Engineer: The surface this nanobody covers lies on the C-terminal helices and neighbouring loops of small ribosomal subunit protein bS16, from an unclassified Candidatus Omnitrophota bacterium.

The target is: MAAVIRLKRLGTKKKPHQRIIVIDSHKGRDMKAIEELGFYDPTKTPAFGNLKKERILHWIKMGAKPSPAVANIFRKSGII

The starting nanobody is: QVQLVESGGGLVQAGGTLKLSCAASGSTSSIDNMAWYRQAPGKQRELVASILADVFIDYADSVKGRFTISKDNAENTLYLRMNSLKPEDTAVYYCKASSYTDYYTTRYWGQGTQVTVSS

Computed backbone of the complex, before any changes:
Amino acid sequence: MAAVIRLKRLGTKKKPHQRIIVIDSHKGRDMKAIEELGFYDPTKTPAFGNLKKERILHWIKMGAKPSPAVANIFRKSGII
Amino acid sequence: QVQLVESGGGLVQAGGTLKLSCAASGSTSSIDNMAWYRQAPGKQRELVASILADVFIDYADSVKGRFTISKDNAENTLYLRMNSLKPEDTAVYYCKASSYTDYYTTRYWGQGTQVTVSS
Repeated sequence: MAAVIRLKRLGTKKKPHQRIIVIDSHKGRDMKAIEELGFYDPTKTPAFGNLKKERILHWIKMGAKPSPAVANIFRKSGII
Repeated sequence: QVQLVESGGGLVQAGGTLKLSCAASGSTSSIDNMAWYRQAPGKQRELVASILADVFIDYADSVKGRFTISKDNAENTLYLRMNSLKPEDTAVYYCKASSYTDYYTTRYWGQGTQVTVSS
């Protein structure tokens, strides 16, 4: 199973924000999140929150691949 | 409960190679992330390379293609092989280990090992 961890855009035109999600790269990857791991809102300081560190570690151990944007969030949050 | 001891630093000419080691002891089964940081005089400590969950490796752009991080889980030792060294790589290199729960992040740092690259 090839899972990825990426950002999913949510919110309104006035208040866009994104969720950090796990998705199966072989299925409808824009439609179905396996799990939500946190959020990203570039209008806030810090721009990330509610990071589920143990769940992030679980998915990384299962071979999930973070997108470059998610990897950057991991660096800024101190997960890395 | 985790102790980190770096070794392998030294003086080397530009273009040279060094291999750093970081021996971890204590409650090592709880370690979720290991990383190398470096700090040059007058600069902030910066990430060089990391291994998250023994699977996800990340490198600073300035060292990609030149440095290789690896870990020997049987020896609980983190390595950094540094090739094509430049004077800009001169710094104290620190080993970091992190342990996470939903409530805490616990970080452990080594004392550092000096790397000096002469031109």

Numbering is sequential along each chain, with no antibody scheme. What are the comparisons based on?

Analyst: Every structure and outcome is a computed prediction, with nothing measured in a lab. Each design is made from, and compared with, the best so far, the incumbent.

Engineer: Take the mutations F56W and T106I. In CDR2, F56 rests on target P66, A71 and I80, while T106 in CDR3 has no steady contact.

Analyst: This design scores far above the start and becomes the incumbent. W56 keeps those partners and adds target I60 and F74, while I106 stays off the interface. The larger ring probably fills this hydrophobic patch better, though the pair doesn't isolate it.

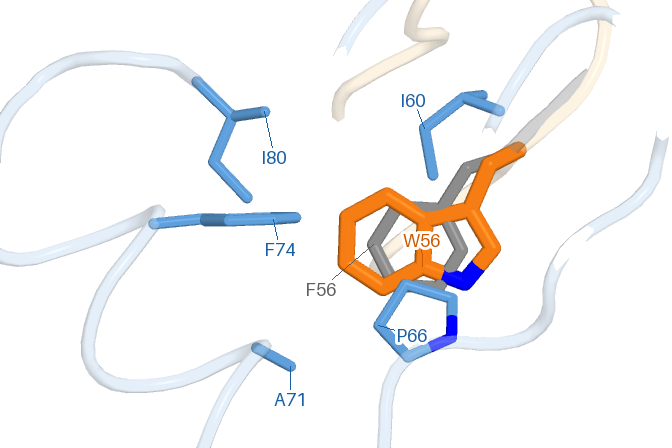
F56W (old side chain gray, new orange) with target I60, P66, A71, F74 and I80 (blue). Each close-up shows one of several predicted models, with close polar atoms joined by dashes; only those that persist from model to model count as bonds in the text.

Engineer: What about D102N? This CDR3 aspartate touches target E54 and hydrogen-bonds to its backbone, despite their like charges.

Analyst: It ranks about the same, so the incumbent stays. N102 only grazes E54, and lost contact may offset any relief from repulsion.

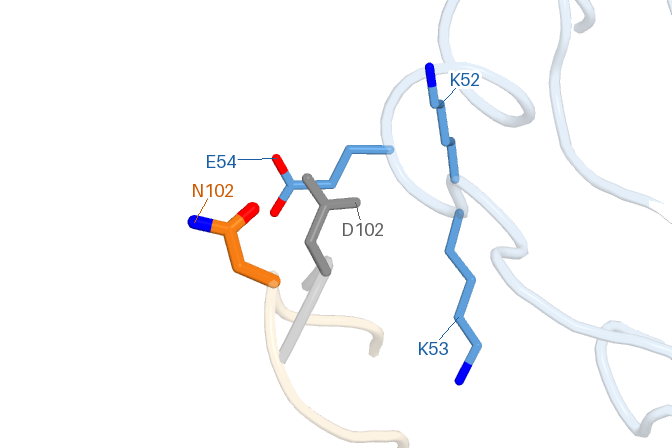
D102N beside target K52, K53 and E54.

Engineer: And S50F, L52M and T105A? S50 brushes target I80, L52 lies against target L57, I60, I79 and I80, and T105 hydrogen-bonds to target K53.

Analyst: The design ranks worse. F50 packs against I80 and A105 against target G78 and I79, but M52 makes only glancing contacts, and the salt bridge from binder D58 to target R75 disappears. Looser central packing is one possible cause.

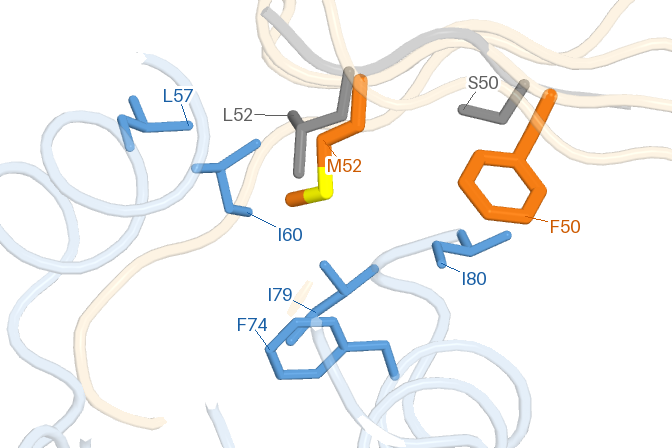
L52M and S50F among target L57, I60, F74, I79 and I80.

Engineer: How does D58K fare? That CDR2 aspartate pairs with target R75 and touches I80.

Analyst: It is a far poorer predicted binder, with no reliable placement on the target. A lysine facing R75 would likely turn attraction into repulsion.

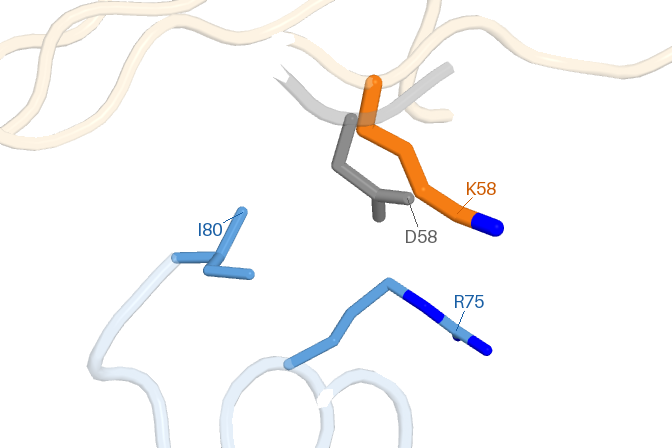
D58K near target R75 and I80.

Engineer: Consider L52G, Y100T and T101N. L52 covers the target's aliphatic patch. In CDR3, Y100 contacts target K53, L57 and I79, hydrogen-bonding to the I79 backbone, and T101 skims K53 and E54.

Analyst: This scores far below the incumbent, and its position is uncertain. Shrinking two large side chains plausibly removes too much packing, but no single mutation can be blamed.

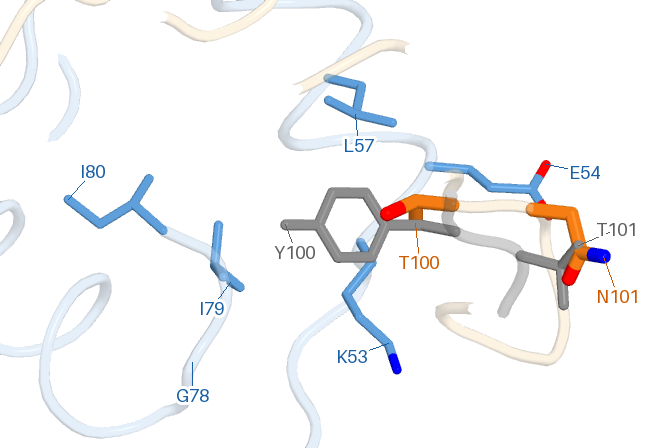
Y100T and T101N, laid onto the earlier pose, with target K53, E54, L57 and I79.

Engineer: What does N33L do? This CDR1 asparagine sits against target I80.

Analyst: It ranks far worse, with no trustworthy complex. Leucine may fit poorly beside the target's last residue, although no contacts are available to check that.

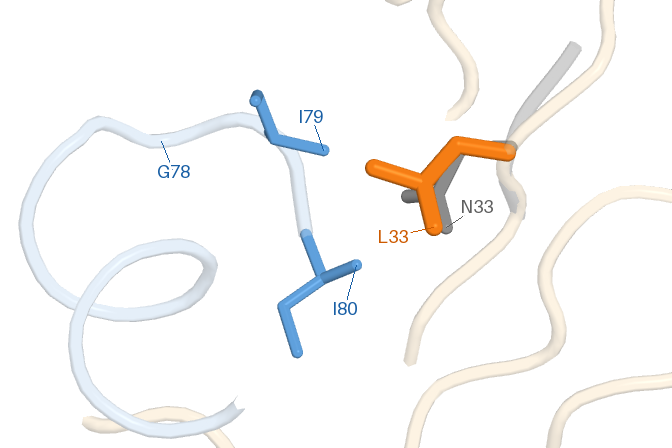
N33L, laid onto the earlier pose, beside target G78, I79 and I80.

Engineer: Suppose N33V, S50Y and Y100V come together. N33 and S50 border target I80, and Y100 spans K53, L57 and I79.

Analyst: That gives a poorer predicted binder. V33 reaches I79 and I80, and Y50 meets I80, but V100 keeps only I79, and binder L52 loses both isoleucines. Valine may be too short at 100, or Y50 may crowd L52.

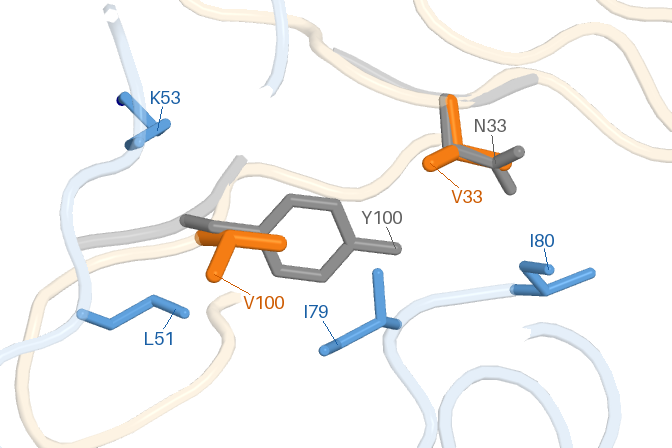
Y100V and N33V with target K53, I79 and I80, the old binder laid onto the new pose.

Engineer: How about W56V with Y100M? W56 covers the patch around target F74, and Y100 bridges target L57 and I79.

Analyst: The pair scores far below the incumbent and yields no dependable pose. Valine probably leaves much of the tryptophan's site empty, and methionine's share is unknown.

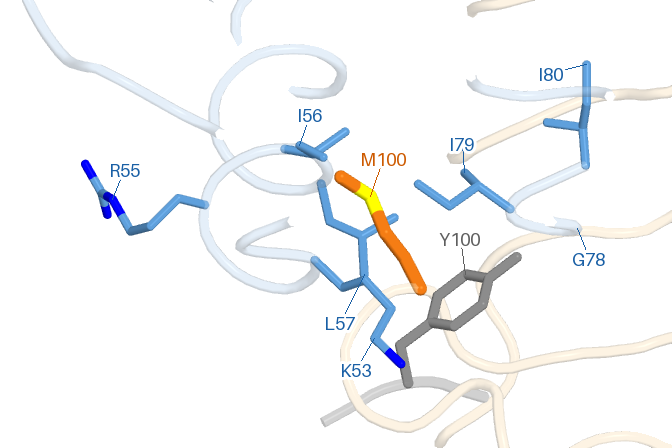
Y100M, laid onto the earlier pose, near target K53, L57 and I79.

Engineer: And N33L, W56L and K96Q? N33 and W56 both touch target I80, and K96 in CDR3 hydrogen-bonds to its backbone.

Analyst: The design ranks far worse and cannot be placed confidently. N33L did that alone, so this says little about the other mutations.

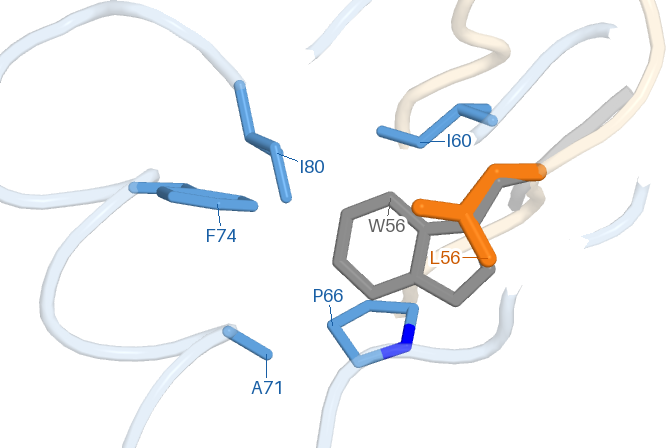
W56L with target I60, P66, A71, F74 and I80.

Engineer: Take Y100L alone. The tyrosine lies on target K53, L57 and I79, with its hydrogen bond to the I79 backbone.

Analyst: It is a better predicted binder and the new incumbent. L100 keeps all three packing partners without the hydrogen bond, suggesting that nonpolar coverage matters more here.

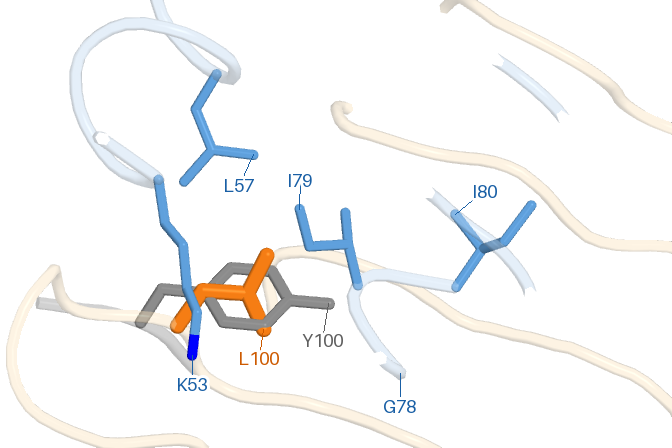
Y100L among target K53, L57, G78, I79 and I80.

Engineer: What of A53V, in CDR2? The alanine touches target I60 and K61.

Analyst: It scores level with the incumbent and isn't kept. V53 adds target L57, and CDR3 gains backbone hydrogen bonds, but binder L52 loses target F74 and L100 loses target K53. The changes may cancel.

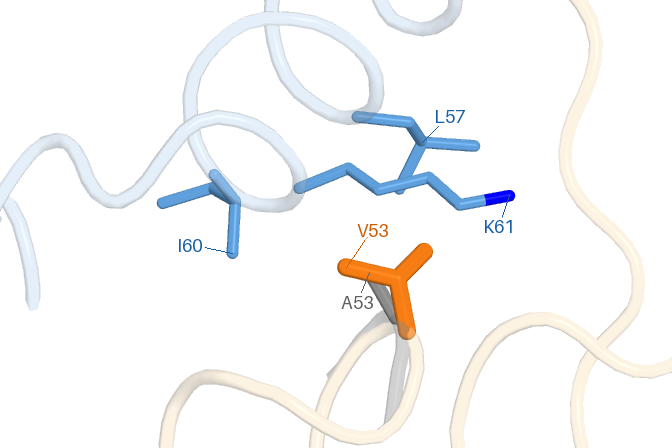
A53V against target L57, I60 and K61.

Engineer: And D102S? In this incumbent, D102 touches target K52 and E54 and hydrogen-bonds to the backbone of K53 and E54.

Analyst: That ranks worse. S102 retains just a hydrogen bond to E54. Since asparagine was tolerated earlier, serine's shortness seems a likelier cause than the missing charge.

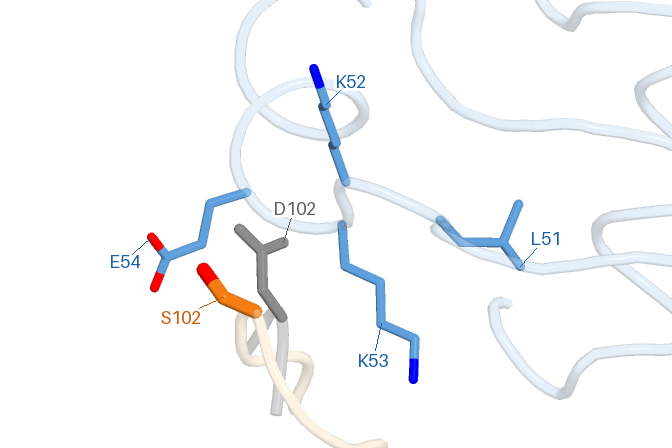
D102S beside target K52, K53 and E54.

Engineer: What happens with D32V? This CDR1 aspartate leans on target L57.

Analyst: The design scores far below the incumbent, with no convincing pose. Valine ought to suit a leucine neighbour, so the contacts don't explain it.

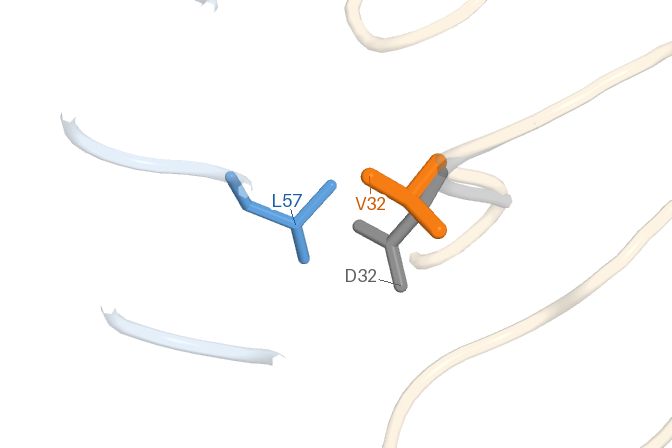
D32V, laid onto the earlier pose, next to target L57.

Engineer: Consider W56F, where the tryptophan now contacts target P66, A71, F74 and I80.

Analyst: It is a far poorer predicted binder. F56 holds only P66 and A71, and binder D58 loses I80. This isolates the position and supports the idea that the patch needs the larger ring.

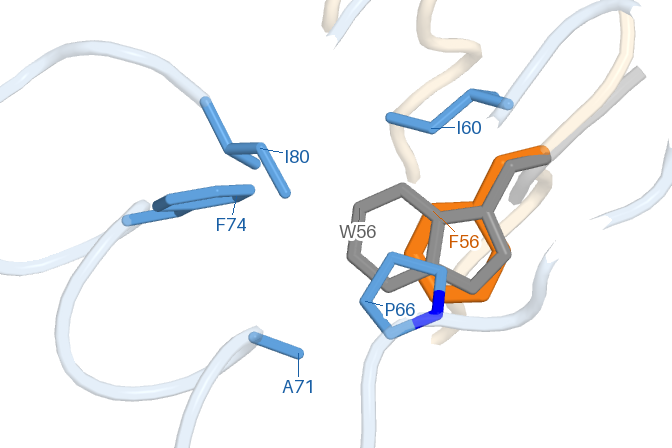
W56F with target I60, P66, A71, F74 and I80.

Engineer: How do A53V and L100Y combine? A53 meets target I60 and K61, and L100 meets target K53, L57 and I79.

Analyst: Together they rank far worse. V53 adds L57 and Y100 restores the hydrogen bond to I79, while binder L52 loses target F74 and I79. A53V alone was neutral, which points to tyrosine or the pairing, though the contacts hardly account for so large a drop.

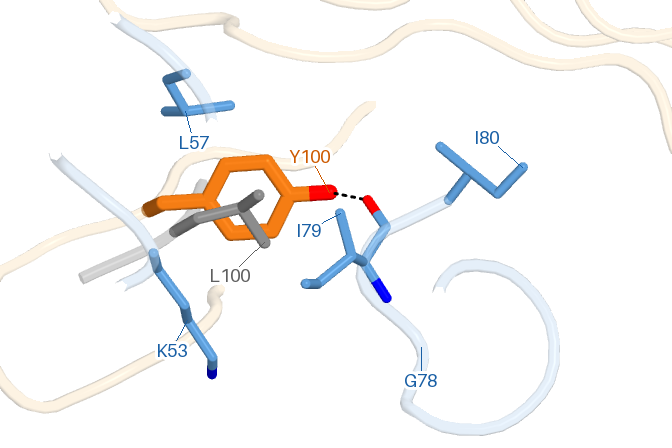
L100Y near target K53, L57, G78, I79 and I80.

Engineer: What about N33S and D58S? Both old residues touch target I80, and D58 forms the salt bridge with R75.

Analyst: The ranking barely moves, so the incumbent stays. S33 hydrogen-bonds to the target I79 backbone, and S58 has no lasting contact. Either the salt bridge is dispensable or new contacts compensate.

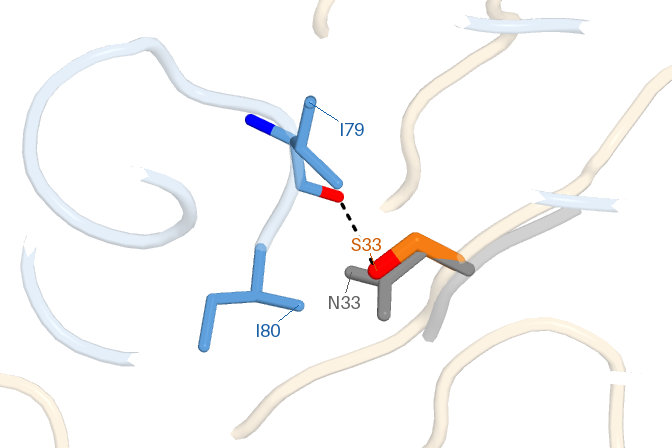
N33S beside target I79 and I80.

Engineer: And D32V, A53V and L100Y together? D32 touches target L57, A53 touches I60 and K61, and L100 touches K53, L57 and I79.

Analyst: This design scores above the incumbent and replaces it. V32, V53 and Y100 all pack against L57, and Y100 hydrogen-bonds to the I79 backbone. They may work as one hydrophobic cluster, since D32V alone and the other two as a pair each ranked far worse.

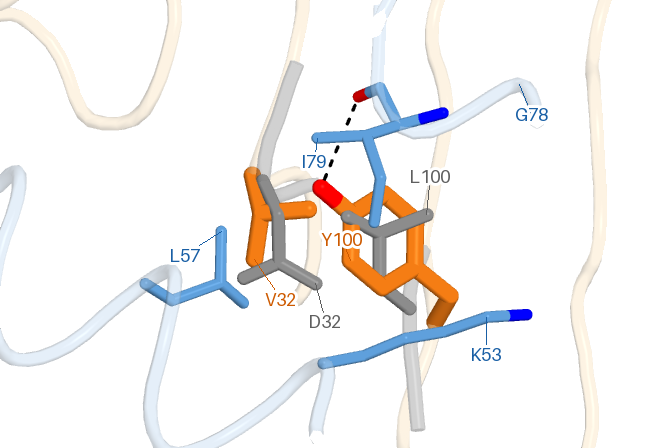
L100Y and D32V with target K53, L57, G78 and I79.

Engineer: Which design is best overall?

Analyst: That one, a far better predicted binder than the start, with a confidently modelled interface. It carries D32V, A53V, F56W and T106I, with tyrosine back at 100.

Its sequence is: QVQLVESGGGLVQAGGTLKLSCAASGSTSSIVNMAWYRQAPGKQRELVASILVDVWIDYADSVKGRFTISKDNAENTLYLRMNSLKPEDTAVYYCKASSYTDYYTIRYWGQGTQVTVSS

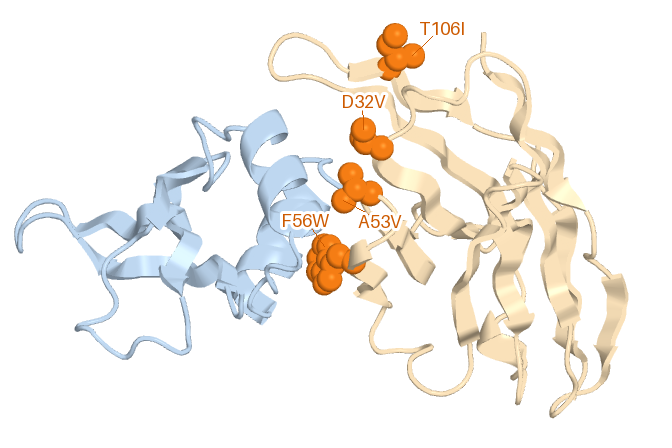
The final complex, target pale blue and binder pale orange, with side chains that differ from the start as orange spheres.

Engineer: So what does this target want from a binder?

Analyst: The predictions favor hydrophobic coverage: tryptophan at binder 56 over target I60, P66, A71, F74 and I80, and probably leucine at 52 between L57, I60 and I80. Around target L57 they favor matched sets, either L100 with D32 or, better, Y100 with V32 and V53.

At the rim, they favor aspartate or asparagine at binder 102. The best model also has binder Y37, K96 and R107 hydrogen-bonding to the target's C-terminal backbone, though none was changed alone. The predictions argue against lysine at 58 facing target R75, leucine at 33, serine at 102, a smaller side chain at 56, and judging the mutations around L57 one at a time.